User: What is the target, and where does the antibody sit?

Model: It is ThiS from Vibrionaceae, a small sulfur carrier protein of thiamine biosynthesis. The site spans a helix, the following loop, and neighbouring strand and helical residues. Every structure and binding outcome here is computed, not measured.

User: Here is the target: MSTIALMVNDKAMDVPPGISLHALLEQLAMPLQATAVAVNEEIVSRPSWETTVLSDGDRIALFQAIAGG
And the starting antibody Fv: VH: EVQLQQSGPELVQPGASVKISCKTSGYTFNYYAMHWVKQSHGKSLEWIGGINPLLGIISYKQSFKDKATLTVDKSSSTAYMELNSLTSEDSAVYYCATLLFAYWGQGTLVTVSA VL: DILLTQSPAILSVSPGERVSFSCRASQSVSSTLHWFQQRINGSPRLLIEYASNRLSGIPSRFSGSGSGTDFTLTINSVESEDIADYYCQQTDYDPLTFGSGTKLEIK

Here is the predicted structure of the unmutated complex.
């Protein structure tokens, strides 16, 4: 089984080829309603997460919304 | 092969704390969040929270935010959940699960005596 | 929180029959709905992920369908080893939630 390599917040990880951005966020248990995402410095909105397929060498930046209070 | 081995059953007094361990092997611990799930006798499954070792991010269901504390030890590939201020309502089987819920530990029975 | 309502609470069927389990979500979860089997004294076992993708090692008699709010797990010819509780789960929204469960009995 092959894998592809990603950089997620500058940390390397291997994932299956063809993984969607939505699946990556689930794999990391990210708080889906409070997470903003950029792939290769471009913001990807939540409606596009399921259709955004990640490629070897993609750089993923994950940002959490600051909780009120 | 992927294995999740949980610590053994706990019989405790009200007001005490317990710390359940989930020792893992057979996969890259840092690449997958560990989830914790409660199952009270005869009832459905309730998600408690998840922790990702790669980024150190922890998510809790709101009702468990003051009850449970999730931690990991990357060097031993072990996840932990501590439950505090136990009451009889905390008596349940607690599971760890990873790889998007594809693998589960055997469960840890916690019994809080009256 | 997304409520997953499973119906009926108990299914009682004969060996070899086709059986379907229903899971209804209180709002759309697109296709991010998963099915688990739990035998007595066992841990949950993931059968179907993302509504219809059967995991490796799961018998082909199990299948899943649906999207949005209405989801179905089907066993096309029930075997005695299928006696278990069945749960749906959504992972589209925080907090992750499980359905109420359906118990499968063999008469």
């Amino acid at each position: 089984m092959s894998t592809i390599a990603l950089m997620v917040n500058d940390k390397a990880m291997d994932v299956p080829p063809g993984i969607s951005l939505h699946a990556l966020l689930e794999q990391l248990a990210m708080p889906l309603q409070a997470t903003a995402v950029a792939v290769n410095e471009e913001i990807v909105s939540r409606p596009s997460w399921e259709t955004t397929v990640l490629s070897d060498g993609d750089r993923i930046a994950l940002f959490q919304a600051i909780a009120g209070g | 092969e992927v294995q999740l081995q949980q610590s053994g059953p706990e019989l405790v007094q009200p007001g005490a704390s317990v710390k359940i361990s989930c020792k893992t092997s057979g996969y890259t611990f840092n690449y997958y969040a560990m989830h914790w799930v409660k199952q009270s006798h005869g009832k459905s499954l309730e998600w408690i929270g998840g922790i990702n070792p790669l980024l150190g991010i922890i998510s809790y269901k709101q009702s468990f935010k003051d009850k449970a504390t999730l931690t990991v030890d990357k060097s031993s590939s072990t996840a932990y959940m501590e439950l505090n201020s136990l009451t009889s309502e905390d008596s349940a089987v607690y599971y760890c699960a990873t790889l998007l819920f594809a693998y589960w530990g055997q469960g840890t029975l916690v019994t809080v005596s009256a | 929180d997304i409520l997953l309502t499973q119906s009926p609470a108990i299914l009682s069927v004969s060996p070899g029959e086709r059986v379907s389990f229903s899971c209804r979500a209180s709002q759309s979860v697109s296709s991010t709905l998963h099915w688990f089997q739990q035998r007595i004294n066992g841990s949950p076992r993931l059968l179907i992920e993302y509504a219809s993708n059967r995991l490796s090692g799961i018998p082909s008699r199990f299948s899943g369908s649906g999207s949005g709010t209405d989801f179905t797990l089907t066993i096309n010819s029930v075997e005695s080893e299928d006696i278990a509780d069945y749960y749906c789960q959504q992972t589209d929204y925080d907090p992750l939630t499980f359905g109420s469960g359906t118990k499968l009995e063999i008469k």

Numbering is sequential along each chain; residues marked heavy or light are the antibody's, all others the target's. The reference is the best design so far.

Heavy Ala33 pairs backbones with Gln27 and touches Leu28 and Ala29; heavy Leu54 rests on Lys11 and Met13. Is a variant with heavy p.Ala33Thr and p.Leu54Asp predicted to bind less well than the reference?

Model: Yes, far less well, and no reliable pose emerges. Threonine may crowd the backbone pairing, or aspartate may suit a greasy contact poorly.

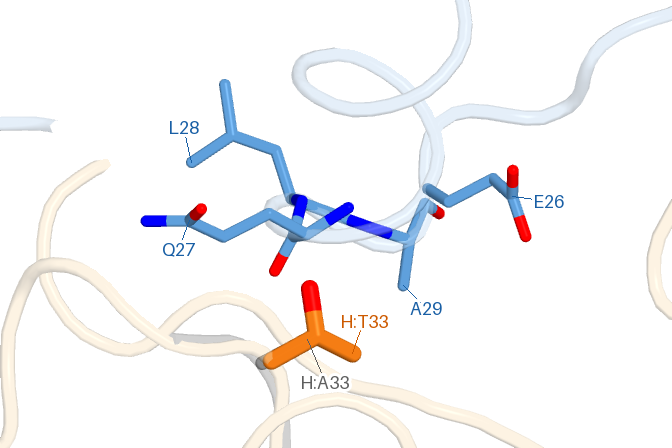
Heavy p.Ala33Thr overlaid on the earlier pose near Gln27, Leu28 and Ala29, with the old side chain gray, the new orange and target residues blue. Each close-up shows one of several predicted models, with close polar atoms joined by dashes; the text goes by what most predictions agree on, which may be fewer bonds.

User: Heavy Tyr31 lies against Met13 and Asp14, its backbone hydrogen-bonded to Gln27; heavy Leu55 grazes Val8, Asn9, Lys11, Leu28, Met30 and Leu62. Tell me plainly whether heavy p.Tyr31Trp with p.Leu55Val helps or harms predicted binding.

Model: It harms it greatly. Tryptophan keeps tyrosine's contacts, while valine no longer reaches Val8, Leu28 or Leu62. That lost hydrophobic reach may matter.

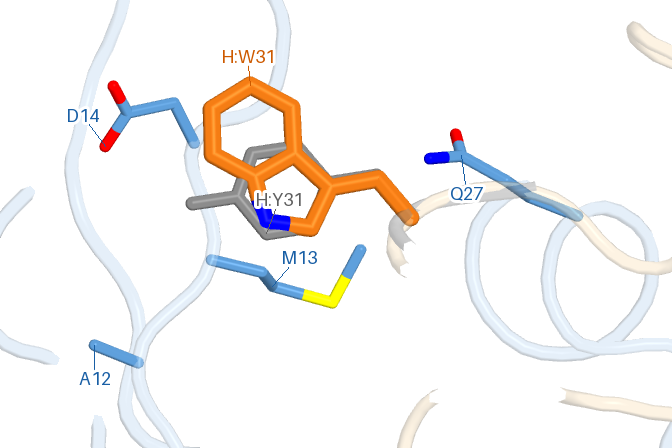
Heavy p.Tyr31Trp beside Met13, Asp14 and Gln27.

User: Light Tyr93 leans on Gln33. Does light p.Tyr93Glu with heavy p.Tyr31Leu bind more tightly in the model?

Model: No, much more weakly. Glutamate still meets Gln33, but leucine loses Asp14, and light Asp92 loses its hydrogen bond to His22. Adding an acid between light Asp92 and light Asp94 may be unfavorable.

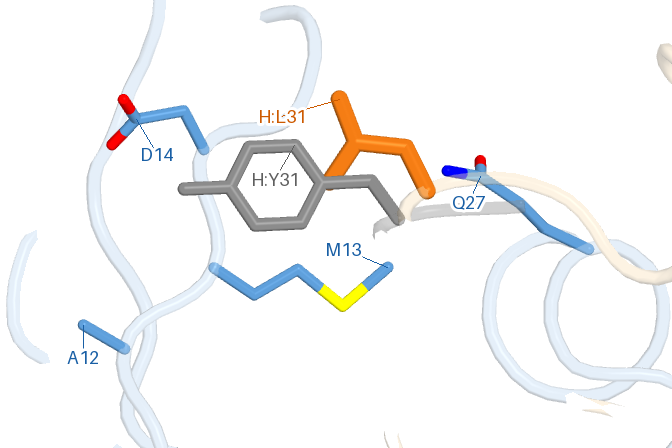
Heavy p.Tyr31Leu beside Met13, Asp14 and Gln27.

User: Light Asp92 hydrogen-bonds to His22, makes backbone bonds with Gln33 and Arg46, and salt-bridges Arg46, close to the like-charged Glu50. Is light p.Asp92Asn, with light p.Tyr93Leu and heavy p.Tyr31Gly, a predicted upgrade?

Model: No, a steep downgrade. Leucine keeps Gln33, but asparagine only brushes its neighbours and glycine retains just the backbone bond. Both chains lose contacts, which probably adds up.

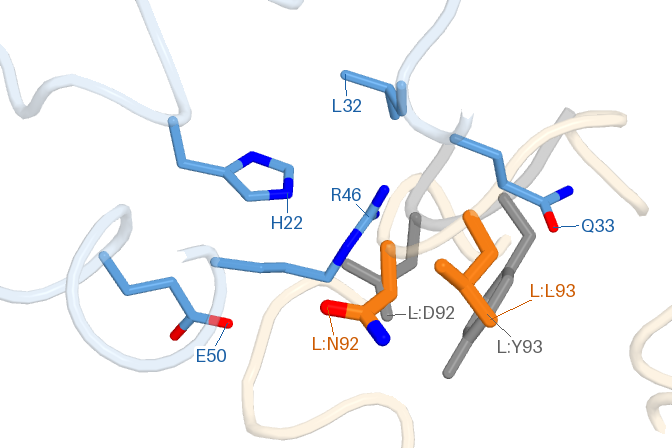
Light p.Asp92Asn and p.Tyr93Leu near His22, Gln33, Arg46 and Glu50.

User: Light Thr91 hydrogen-bonds to Glu26; light Asp94 touches Pro31 and bonds to Leu32 and Gln33. Do light p.Thr91Arg and p.Asp94Met improve expected affinity?

Model: No, it is about equal. Arginine salt-bridges Glu26, methionine trades the Leu32 bond for packing along Ala29 and Met30, and heavy Leu55 settles against Lys11. Gains and losses may cancel.

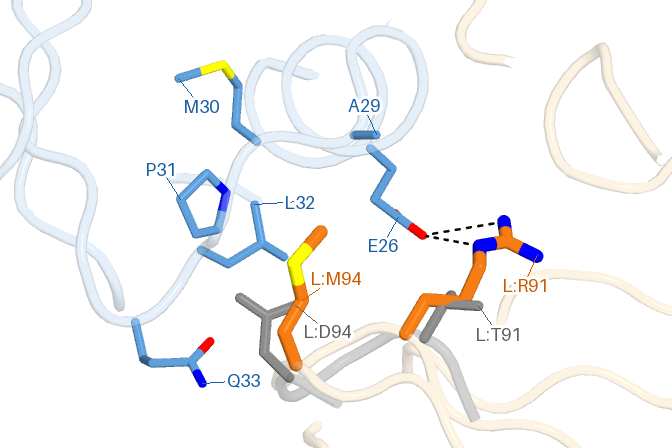
Light p.Asp94Met and p.Thr91Arg with Glu26 and the stretch from Ala29 to Gln33.

User: Heavy Tyr32 rests on Gln27. Does heavy p.Tyr32Phe with p.Tyr31Arg bind less well in the prediction?

Model: Yes, much less well. Phenylalanine keeps Gln27, but arginine holds only Met13. Bonds from heavy Ser59 to Ala29 and light Asp94 to Gln33 also vanish, suggesting a wider shift.

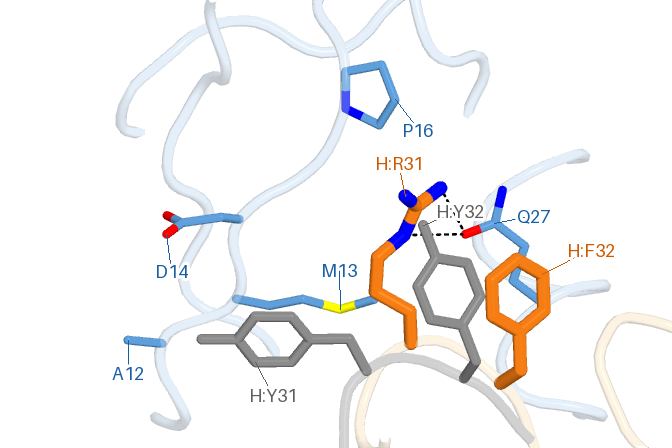
Heavy p.Tyr31Arg and p.Tyr32Phe near Met13, Asp14 and Gln27.

User: Light Tyr50 both touches and hydrogen-bonds to Glu26. Does light p.Tyr50Leu with heavy p.Tyr31Thr help or harm modelled binding?

Model: It harms it. Leucine, lacking a hydroxyl, finds no lasting contact, and threonine misses Asp14. Either loss could be responsible.

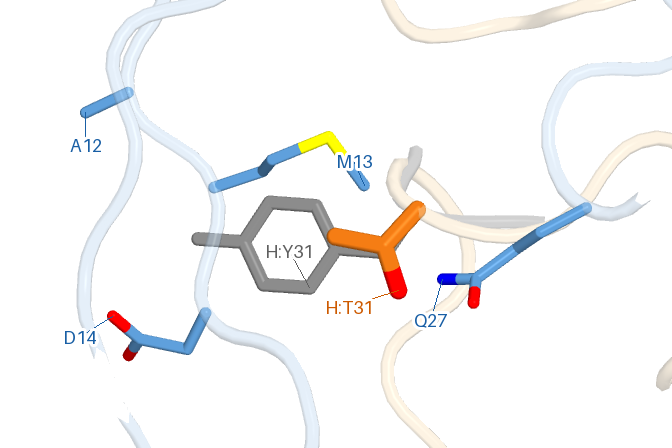
Heavy p.Tyr31Thr beside Met13, Asp14 and Gln27.

User: At those same positions, are heavy p.Tyr31Lys and light p.Tyr50Glu predicted to tighten binding?

Model: No, it is far weaker. Lysine keeps only the backbone bond to Gln27, and the new glutamate sits near Glu26, where repulsion is likely.

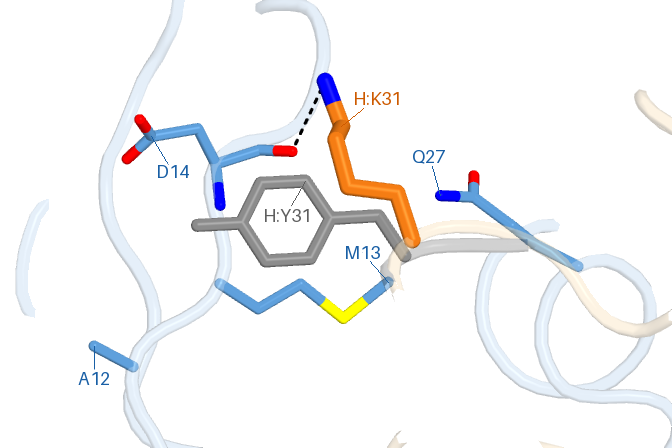
Heavy p.Tyr31Lys beside Met13, Asp14 and Gln27.

User: Heavy Ser59 hydrogen-bonds to the Ala29 backbone. Is heavy p.Ser59His with light p.Thr91Gln a computed upgrade?

Model: No, more of a sidegrade. Histidine lies against Pro31 instead, and glutamine merely skims Glu26. Both original hydrogen bonds seem dispensable, unless the new packing compensates.

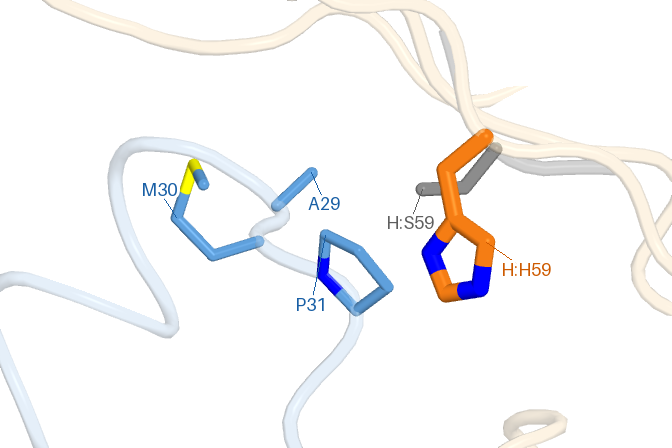
Heavy p.Ser59His near Ala29, Met30 and Pro31.

User: Heavy Leu100 sits against Glu26 and Gln27. Does heavy p.Leu100Trp with light p.Tyr93Ser give better predicted affinity?

Model: No, far poorer. Tryptophan adds Pro16, Ile19 and Ala23, serine bonds to Gln33, and light Thr91 gains a backbone bond to His22. However, light Tyr50 loses its Glu26 packing and light Asp92 its His22 bond, so the bulky ring may displace its neighbours.

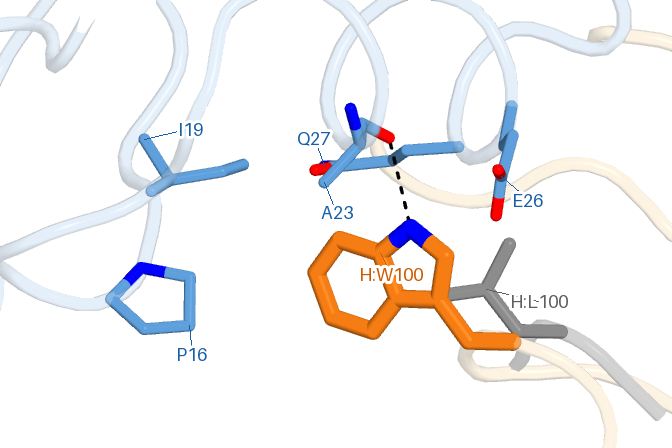
Heavy p.Leu100Trp among Pro16, Ile19, Ala23, Glu26 and Gln27.

User: Is a variant combining heavy p.Tyr31Leu, heavy p.Ser59Phe and light p.Asp92Asn expected to bind less well?

Model: Yes, far less well. Without a trustworthy pose, contacts cannot explain it, though two of these mutations also appear in earlier poor variants.

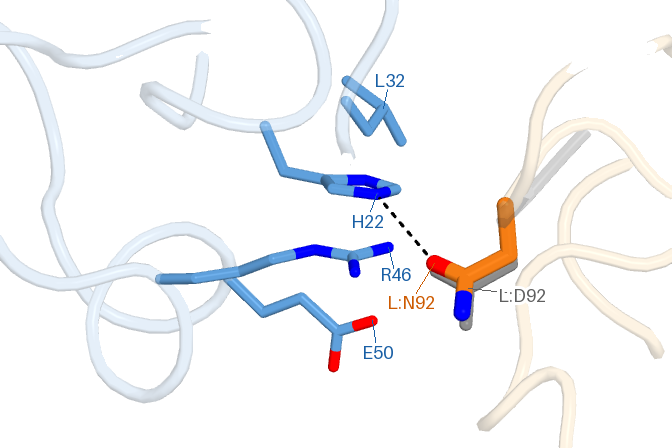
Light p.Asp92Asn with His22, Leu32, Arg46 and Glu50.

User: Light Thr32 hydrogen-bonds to Glu50. Do light p.Thr32Ile and p.Asp92Tyr help or harm predicted binding?

Model: They help, and this becomes the reference. Both new side chains lie against His22, isoleucine also touches Glu50, and tyrosine keeps the backbone bond to Arg46. Light Tyr93 leaves Gln33. Added packing and one less acid near Glu50 may outweigh the lost salt bridge.

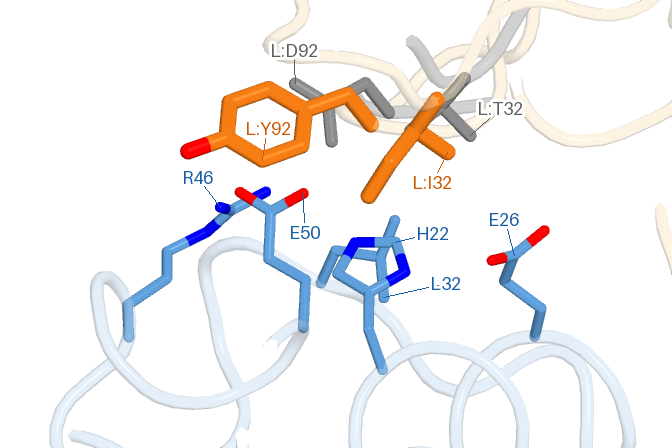
Light p.Asp92Tyr and p.Thr32Ile near His22, Arg46 and Glu50.

User: Light Tyr93 now rests on Arg46, and heavy Leu100 still on Glu26 and Gln27. Do heavy p.Leu100Arg and light p.Tyr93Asn tighten modelled binding?

Model: Yes, and both join the reference. Arginine extends to Ala23, while asparagine touches Gln33 and hydrogen-bonds to Arg46. Light Tyr92 gains a bond to His22, and light Asp94 one to Gln33. A flexible, positive side chain plausibly suits the area around Glu26 better than tryptophan, though the credit cannot be divided.

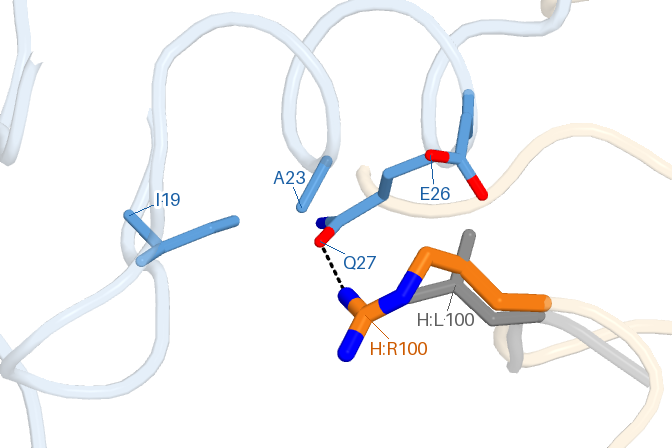
Heavy p.Leu100Arg near Ala23, Glu26 and Gln27.

User: Heavy Leu55 now presses on Lys11, and light Thr91 touches and bonds to Glu26. Is heavy p.Leu55Val with light p.Thr91Leu a predicted upgrade?

Model: No, a large downgrade. Valine loses Lys11 and leucine keeps only packing on Glu26, although heavy Ile57 gains Pro31. Since glutamine at light 91 also lacks that bond without evident cost, suspicion falls on valine, present in two poor variants.

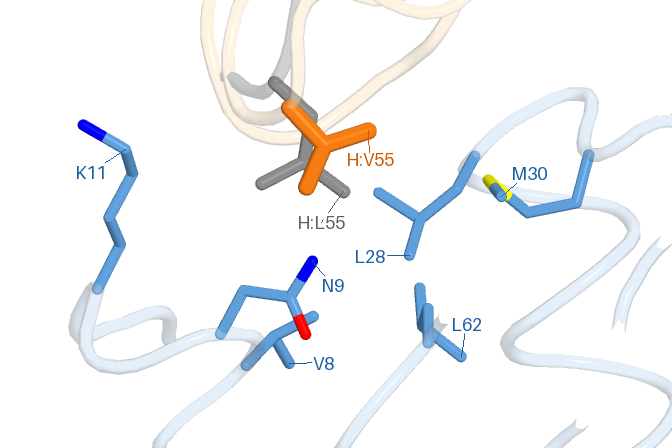
Heavy p.Leu55Val near Val8, Asn9, Lys11 and Met30.

User: Heavy Ile57 rests on Met30. Do heavy p.Ile57Val and light p.Thr91Ser give better computed affinity?

Model: No, about equal. Valine still meets Met30 and serine still bonds to Glu26, so the trimmed carbons apparently contribute little.

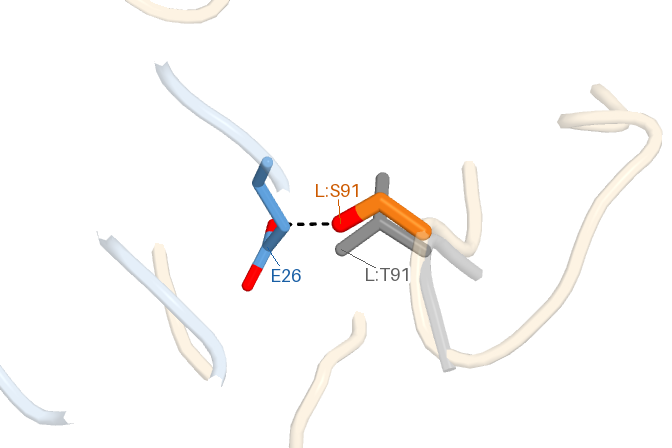
Light p.Thr91Ser beside Glu26.

User: Heavy His35 touches Ala29, heavy Tyr31 covers Met13 and Asp14, and heavy Tyr32 meets Gln27. Are heavy p.Tyr31His, p.Tyr32Ser and p.His35Thr together predicted to bind less well?

Model: No, they bind better and enter the reference. Histidine keeps tyrosine's contacts and adds a hydrogen bond to the Asp14 backbone. Serine still touches Gln27, while threonine makes no stable contact. The new bond is a plausible cause, but no variant isolates it.

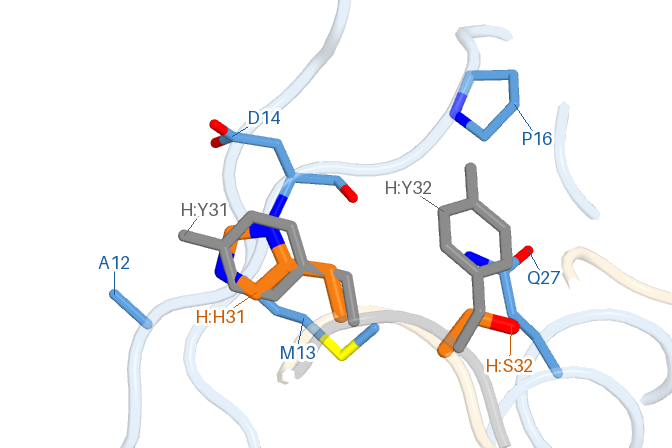
Heavy p.Tyr31His and p.Tyr32Ser near Met13, Asp14 and Gln27.

User: Heavy Ser59 still bonds to Ala29, and light Tyr92 makes backbone bonds with His22 and Arg46. Do heavy p.Ser59Thr and light p.Tyr92Ser help or harm expected binding?

Model: Neither, really. Those bonds persist and threonine adds Pro31, while light Tyr50 and light Asn93 lose packing on Glu26 and Gln33 respectively. The ring at light 92 therefore seems optional.

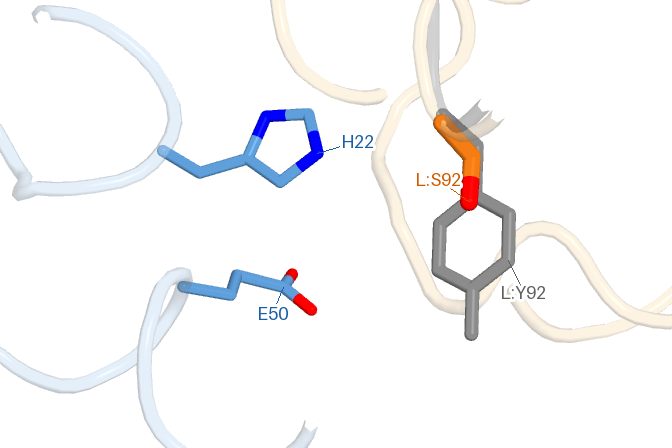
Light p.Tyr92Ser near His22 and Glu50.

User: Which design comes out best?

Model: The one carrying heavy p.Tyr31His, p.Tyr32Ser, p.His35Thr and p.Leu100Arg, with light p.Thr32Ile, p.Asp92Tyr and p.Tyr93Asn. It is predicted to bind far better than the start, with a confidently modelled interface.

Its sequence is: VH: EVQLQQSGPELVQPGASVKISCKTSGYTFNHSAMTWVKQSHGKSLEWIGGINPLLGIISYKQSFKDKATLTVDKSSSTAYMELNSLTSEDSAVYYCATLRFAYWGQGTLVTVSA VL: DILLTQSPAILSVSPGERVSFSCRASQSVSSILHWFQQRINGSPRLLIEYASNRLSGIPSRFSGSGSGTDFTLTINSVESEDIADYYCQQTYNDPLTFGSGTKLEIK

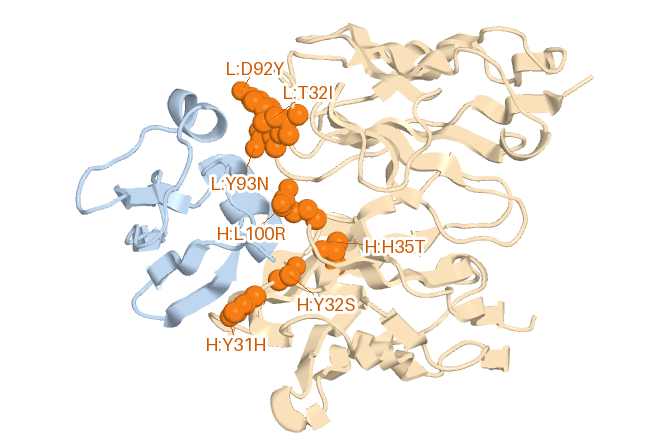
The final complex, with the target pale blue, the binder pale orange and changed side chains as orange spheres.

User: What does this target want from a binder?

Model: Inferring from combined mutations, the predictions favor a compact polar ring at heavy 31 against Met13 and Asp14, alanine at heavy 33 pairing with Gln27, and heavy Asn52 bonding to Leu28. Leucines at heavy 54 and 55 suit Lys11 and its surroundings.

Around Glu26, they favor arginine at heavy 100, tyrosine at light 50 and a polar residue at light 91. Toward His22, Arg46 and Glu50, they favor isoleucine at light 32, an uncharged residue that keeps the backbone bonds at light 92, and asparagine at light 93. Heavy 57 and 59 and light 94 tolerate some change.

They disfavor acids at heavy 54 or light 50 and 93, valine at heavy 55, and tryptophan at heavy 100.